Substitutions in a minibinder against UPF0262 protein blr1257

The target was UPF0262 protein blr1257 from Bradyrhizobium diazoefficiens: MTKPPEQDDSNNRIVAVTLDEESIGRSGPDIEHERAIAIYDLIEQNLFAPEGADGKGPFTLHIGITGNRLMFDIRREDGAPVVVHLLSLGPFRGIVKDYFMICDSYYQAIRTATPDKIEAIDMGRRGIHDEGSRTLQERLKGKVRVDFETSRRLFTLITVLHWKG

The starting design was a 68-residue minibinder: DERKRRIFEKLRERVRELGLNSRATRAAYRLFAAYANDNRDAFVAFLLSSNPDEAEALRTFLEVLREE

Predicted structure:
């Protein structure tokens, strides 16, 4: 029953993302705005194929944070459950912290008008983001097939969910 | 404050020159507003993003800053 390699991926996508308010909480309006943008960007274009449900999308994704774990509650568009994945946040903690720190350094460099520093900081920022995205893609192997651009948008969303100011 | 006005005028000029789409244009102005108001949280929240429109807005803003 396995489909050939040339299968149609048009249904292998997330079409809606919701956040578990109890576990994630709300932030100030600027952060909530960026969360909405991150969700919109993910939904606009993505490859998201849960193992065992390849081709059975489109999917919805409900995200929660319980303890030191990221919860992905994956369902079909009609609400039928597919799978719940719990991903340890441990591997991401240092990367996310470094990302927050370099973004803050970027802000400080802008305020001090040190343009040579800004280029180096921006290269570092992009590098840390790529590291987080690759780590996420690796952690999803065997659970959900994603392309790198989808992992990048998921990692961005993870960062804005953890940013408290 | 005069510097911020020059930066804004240059940013507007550069946005039109590059033909940024409406989303990238709004992002560039959001970024400028966070900068001009010394709003750290808004600025850092913007930097967390990696989407292409926001990356282009950031690049555009940085080019304007380098000219100042």
């Amino acid at each position: 029953m396995t489909k050939p390699p040339e299968q149609d991926d048009s249904n292998n996508r997330i079409v809606a993302v919701t956040l578990d308010e109890e576990s994630i909480g709300r932030s100030g309006p600027d952060i909530e705005h960026e969360r909405a943008i991150a969700i919109y960007d993910l939904i606009e274009q993505n490859l998201f194929a849960p193992e065992g449900a390849d081709g059975k999308g489109p999917f919805t994704l409900h995200i929660g944070i319980t303890g030191n774990r990221l919860m992905f509650d994956i369902r079909r568009e009609d609400g039928a459950p597919v799978v719940v994945h719990l991903l340890s946040l441990g591997p991401f903690r240092g990367i996310v912290k470094d990302y927050f720190m370099i973004c803050d350094s970027y802000y400080q460099a802008i305020r001090t008008a040190t343009p040579d520093k800004i280029e180096a900081i921006d290269m570092g920022r992009r590098g840390i983001h790529d590291e987080g995205s690759r780590t996420l893609q690796e952690r999803l192997k065997g659970k959900v097939r994603v392309d790198f651009e989808t992992s990048r948008r998921l990692f961005t969303l993870i960062t804005v969910l953890h940013w408290k100011g | 404050d005069e510097r911020k006005r020059r930066i804004f005028e240059k940013l507007r000029e550069r946005v039109r020159e590059l033909g940024l789409n409406s989303r990238a244009t709004r992002a560039a102005y959001r970024l400028f507003a966070a900068y001009a108001n010394d709003n750290r949280d808004a600025f850092v929240a913007f930097l967390l993003s990696s989407n292409p429109d926001e990356a282009e807005a950031l690049r555009t803003f940085l080019e304007v800053l380098r000219e100042e």

All structures and binding effects described here were computed, not measured.

The site had a hydrophobic center, formed by target Tyr99, Phe100, Cys103, Tyr106, Val160 and Trp163, which received Val44, Leu47 and Leu48 from the binder's third helix. An acidic target helix carrying Asp30, Glu34 and Asp41 lay alongside, while target Arg125, Arg152 and Arg153 made a basic patch near the binder's following loop. The binder's fourth helix rested on target Tyr106, Ile110 and Ile118.

Round 1 changed binder valine 44 to isoleucine and serine 50 to aspartate. The valine had rested on target Cys103 and Trp163, and the loop serine had hydrogen-bonded to target His129 and Thr156. Due to these substitutions, the predicted interaction was reinforced, and the variant became the parent sequence, the base for further changes. Ile44 also reached target Asp104, and Asp50 formed salt bridges with target Arg152 and Arg153, a charge match that plausibly helped.

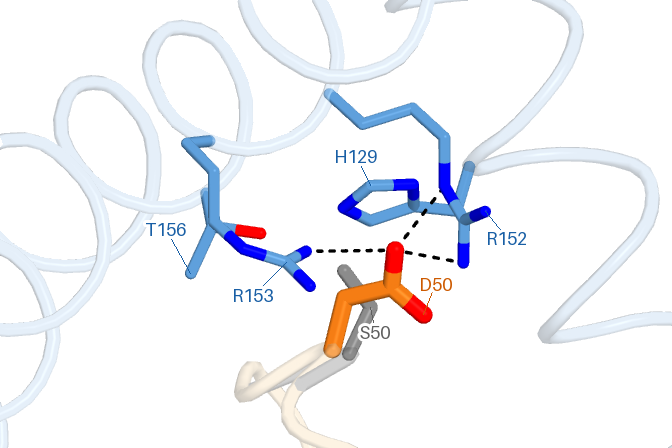
Serine 50 to aspartate beside target His129, Arg152 and Arg153, with the old side chain gray, the new one orange and target residues blue. In every panel, a dashed line is a polar contact in that particular model; a bond that most other predictions lack is treated as absent in the text.

Round 2 changed aspartate 50 to arginine, replacing the partner of target Arg152 and Arg153. The substitution was predicted to make the binder bind worse and was dropped. Arg50 paired with target Glu34 instead, and binder Leu47 lost its backbone hydrogen bonds to the target. The basic patch probably suited an acid better than another positive charge.

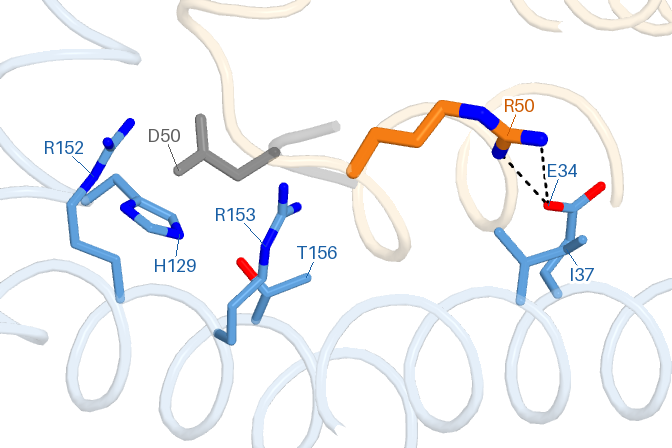
Aspartate 50 to arginine, with target Glu34, Arg152 and Arg153.

Round 3 combined aspartate 50 to arginine with aspartate 41 to arginine, at a third-helix position that had touched target Gly165. The pair was strongly unfavorable for predicted binding and was discarded. Arg41 lay against target Asp30 and Trp163, while Arg50 sat near target Arg125 and Arg152, where repulsion was likely. The larger loss than with Arg50 alone suggested an added cost from Arg41.

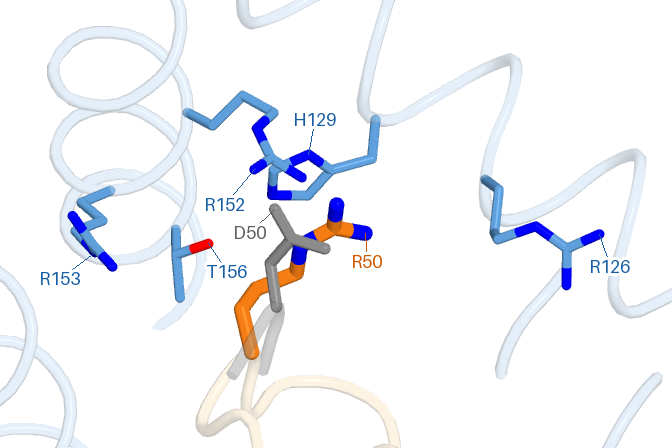
Aspartate 50 to arginine, with target His129, Arg152 and Thr156.

Round 4 made both arginine substitutions again and added leucine 48 to isoleucine. The leucine had nestled among target Tyr99, Phe100, Thr159, Val160 and Trp163. With these changes the modelled interaction was undermined, and the parent sequence stood. Ile48 kept only Phe100 and Trp163. Binder Arg41 and Arg50 paired with target Asp30 and Asp41 respectively, but Arg50 remained near target Arg152 and Arg153, probably still at a cost.

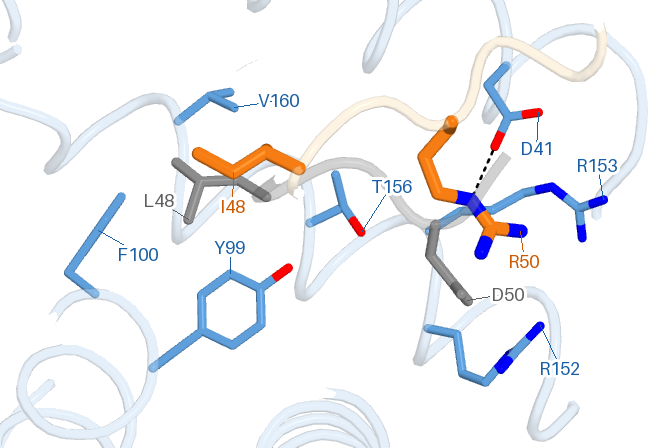
Leucine 48 to isoleucine and aspartate 50 to arginine, with target Asp41, Phe100, Arg152 and Arg153.

Round 5 changed arginine 30 to tyrosine, leucine 48 to phenylalanine and proline 52 to glutamate. Arg30 had paired with target Glu34, Leu48 had occupied the hydrophobic center, and Pro52 had grazed target Arg153. The computation indicated that this set probably made the binder bind worse, so it was left behind. Tyr30 hydrogen-bonded to target Asp30, Phe48 added target Cys103, and Glu52 found no lasting partner. Losing the Glu34 salt bridge may have outweighed those gains.

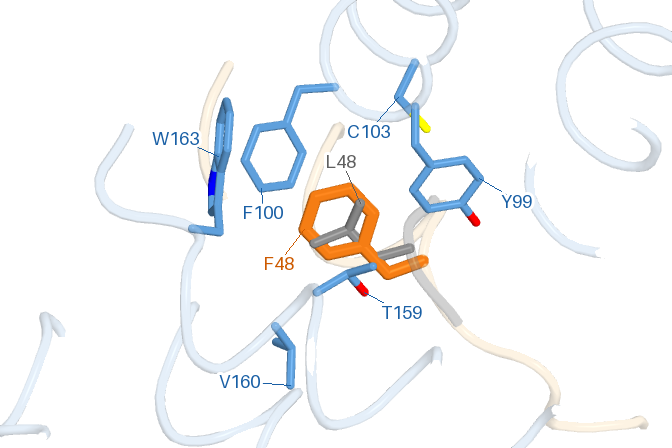
Leucine 48 to phenylalanine among target Tyr99, Phe100, Cys103 and Trp163.

Round 6 changed arginine 26 to aspartate and glutamate 54 to alanine. Arg26, on the second helix, had held no consistent contact, and Glu54, on the fourth, had only brushed target Ile37. The pair was favorable for predicted binding and was carried forward. Asp26 just reached target His33 and Ala54 had no stable partner, so their contacts explained little. Relief of repulsion was one possibility, since Glu54 had sat near target Glu34 and Asp41 in the starting design.

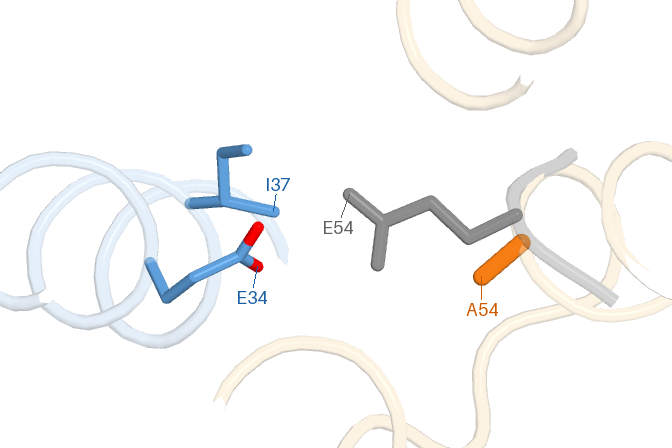
Glutamate 54 to alanine, with target Glu34 and Ile37.

Round 7 returned isoleucine 44 to valine, where the larger residue had touched target Cys103, Asp104 and Trp163. The computed interaction was essentially undisturbed, and the parent sequence kept isoleucine. Valine still met Cys103 and Trp163, which apparently sufficed. This pointed to Asp50 as the likelier source of the gain in round 1.

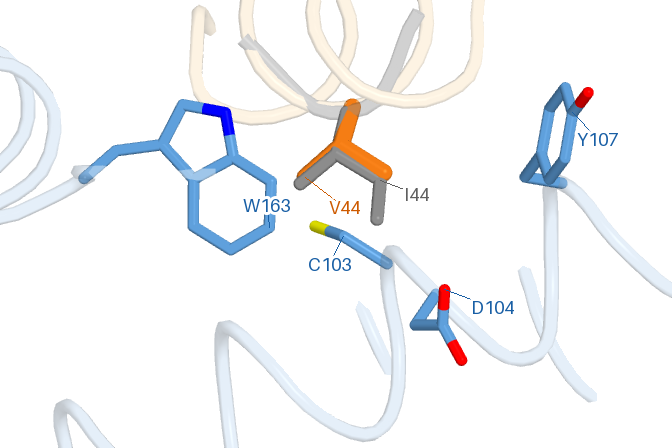
Isoleucine 44 to valine, with target Cys103, Asp104 and Trp163.

Round 8 changed leucine 48 to isoleucine, serine 49 to asparagine and alanine 54 to histidine. Leu48 had sat in the hydrophobic center, Ser49 had made a backbone hydrogen bond with target Arg125, and Ala54 had been unengaged. Together they were predicted to make the binder bind slightly better, and all were kept. Ile48 preserved the leucine's contacts, Asn49 and His54 hydrogen-bonded to target Glu34, and His54 also leaned on target Ile37. Offering donors to the acidic helix may have supplied the gain.

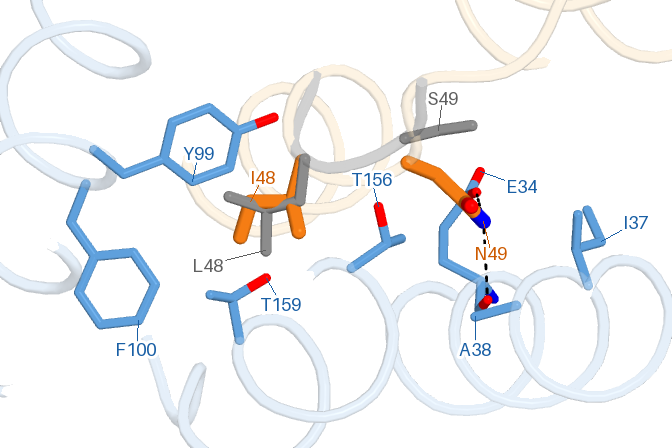
Leucine 48 to isoleucine and serine 49 to asparagine, with target Glu34, Tyr99 and Phe100.

Round 9 changed leucine 62 to valine, at a fourth-helix position that had touched target Ile110 and Ile118. This was slightly favorable for modelled binding and entered the parent sequence. The shorter valine retained only Ile118, so the contacts did not explain the improvement.

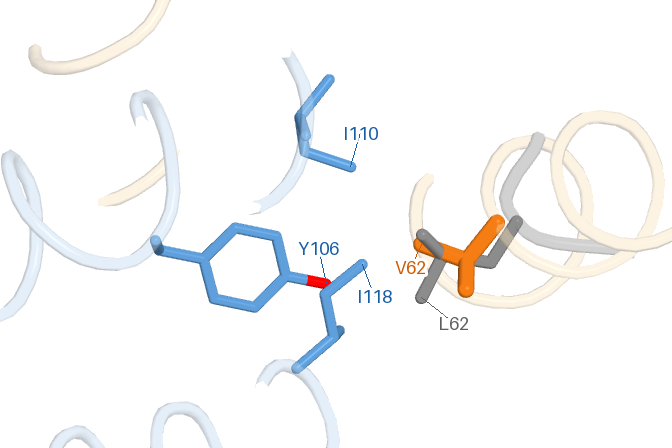
Leucine 62 to valine, with target Ile110 and Ile118.

Round 10 changed leucine 47 to glutamate, isoleucine 48 to phenylalanine and phenylalanine 61 to tryptophan. Leu47 had lain against target Cys103 and Tyr106, Ile48 in the hydrophobic center, and Phe61 against target Ile110. Due to these substitutions, the predicted interaction was severely undermined, and none was retained. The new residues kept those contacts, with Phe48 adding Cys103. Burying a carboxylate in nonpolar surroundings was a likely cost, though the bulkier rings could have contributed.

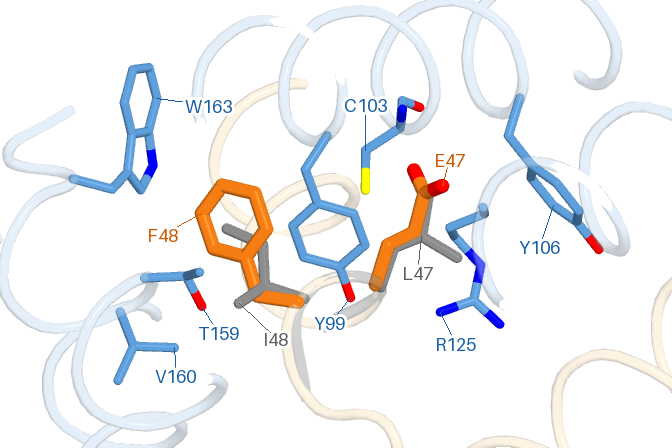
Leucine 47 to glutamate and isoleucine 48 to phenylalanine, with target Tyr99, Cys103 and Tyr106.

Round 11 changed leucine 58 to lysine, where the fourth helix met target Tyr106. The binder was predicted to bind about as well as before, and the leucine stayed. Lys58 kept the Tyr106 contact and paired with target Asp122, but it also approached target Arg125, and binder Leu47 lost its backbone hydrogen bonds to the target. These effects may have cancelled.

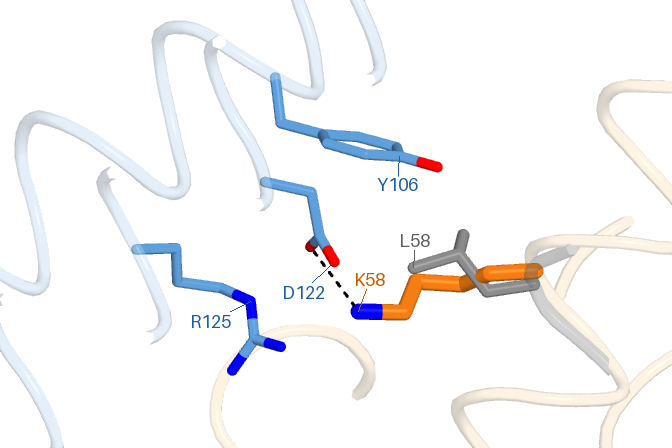
Leucine 58 to lysine, with target Tyr106, Asp122 and Arg125.

Round 12 changed leucine 47 to aspartate and asparagine 49 to leucine. Leu47 had covered target Cys103 and Tyr106, and Asn49 had bonded to target Glu34. The pair was highly unfavorable for computed binding and was set aside. Asp47 gained a salt bridge with target Arg125 but lost the backbone bond to target Tyr99, while Leu49 settled against target residues including Ile37, Ala38 and Val160. These contacts probably could not repay placing an acid on a nonpolar surface and giving up hydrogen bonds.

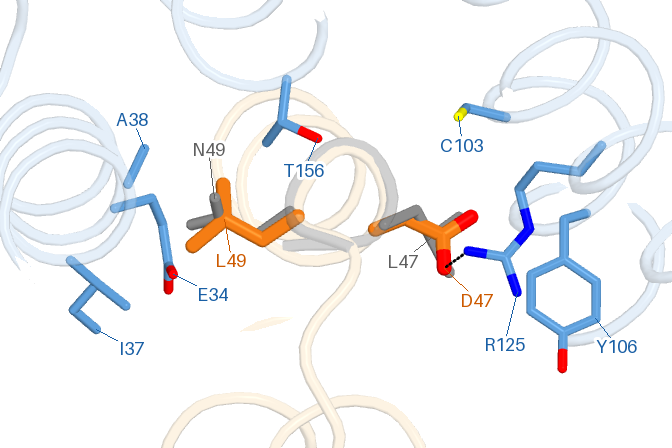
Leucine 47 to aspartate and asparagine 49 to leucine, with target Glu34, Cys103, Tyr106 and Arg125.

Round 13 changed aspartate 41 to arginine, isoleucine 48 to leucine and histidine 54 to glutamate. Binder Asp41 had contacted target Trp163 and Gly165, Ile48 the hydrophobic center, and His54 target Glu34 and Ile37. The changes undermined the modelled interaction and were not adopted. Arg41 bonded to the backbone of target Lys164, Leu48 sat much as isoleucine had, and Glu54 lost the bond to Glu34. An acid facing the acidic helix was a plausible liability, though Arg41 may have shared the cost.

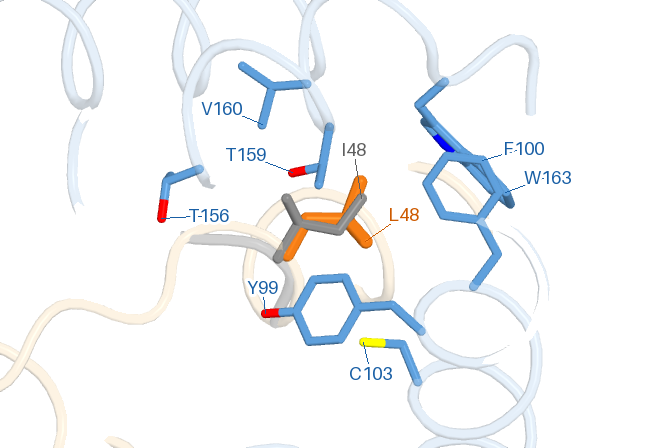
Isoleucine 48 to leucine among target Tyr99, Phe100, Val160 and Trp163.

Round 14 changed tyrosine 35 to methionine and aspartate 38 to tryptophan. Tyr35, on the second helix, had rested on target Ile110, and Asp38, in the next loop, had paired with target Arg111. The pair was expected to make the binder bind far worse and was dropped. Met35 shifted to target Tyr107, and Trp38 lay against Arg111 without balancing its charge. Either the lost salt bridge or the lost Ile110 contact could have mattered.

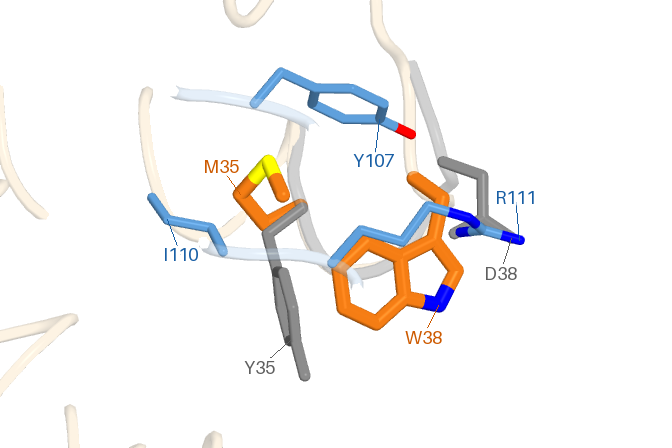
Tyrosine 35 to methionine and aspartate 38 to tryptophan, with target Tyr107, Ile110 and Arg111.

Round 15 changed phenylalanine 46 to arginine and leucine 47 to isoleucine. Phe46 had touched target Glu34, and Leu47 target Cys103 and Tyr106. The combination was strongly unfavorable for predicted binding, and the parent sequence stood. The binder could not be placed reliably on the target, leaving no contacts to interpret. The new charge or the altered branching may have disturbed the third helix.

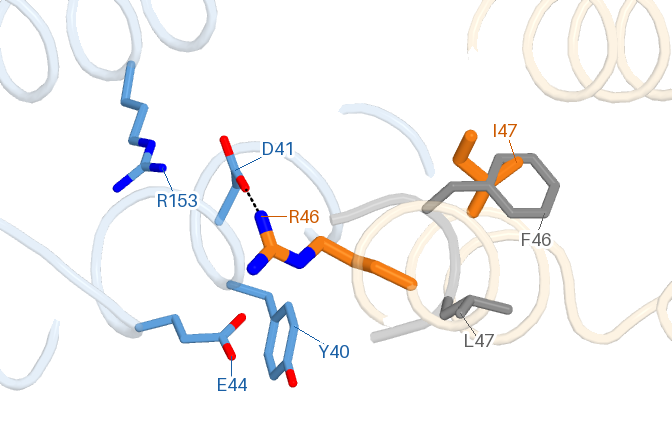
Phenylalanine 46 to arginine and leucine 47 to isoleucine, with the old binder laid onto the new pose beside target Tyr40, Asp41, Glu44 and Arg153.

The best design was the parent sequence established in round 9: DERKRRIFEKLRERVRELGLNSRATDAAYRLFAAYANDNRDAFIAFLINDNPDHAEALRTFVEVLREE

It differed from the start at Asp26, Ile44, Ile48, Asn49, Asp50, His54 and Val62. It was predicted to bind far better than the starting design, and its interface was modelled with confidence.

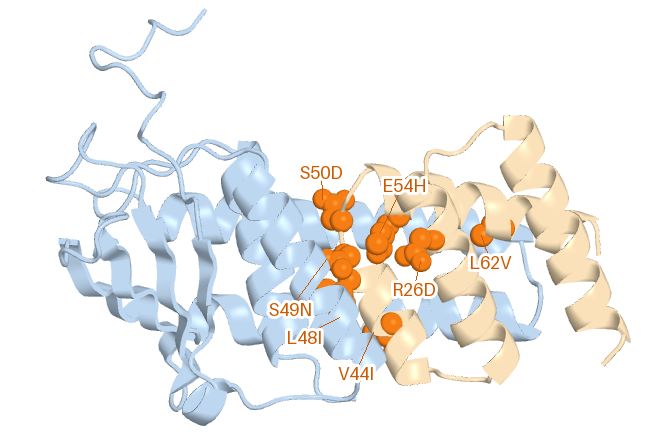
The final complex, with the target pale blue, the binder pale orange and side chains that differ from the start as orange spheres.

Overall, the predictions favored an aliphatic core on the binder's third helix: valine or isoleucine at 44, leucine at 47, and isoleucine or leucine at 48. Around it they favored aspartate at 50 facing target Arg152 and, more tentatively, hydrogen-bond donors at 49 and 54 facing target Glu34. They supported keeping binder Tyr35, Asp38 and Phe46, slightly preferred valine at 62, and tolerated lysine at 58. The clearest thing to avoid was arginine at 50. Acids at 47 or 54, arginine at 41 and phenylalanine at 48 also accompanied weaker predicted binding, although each was tested only alongside other substitutions.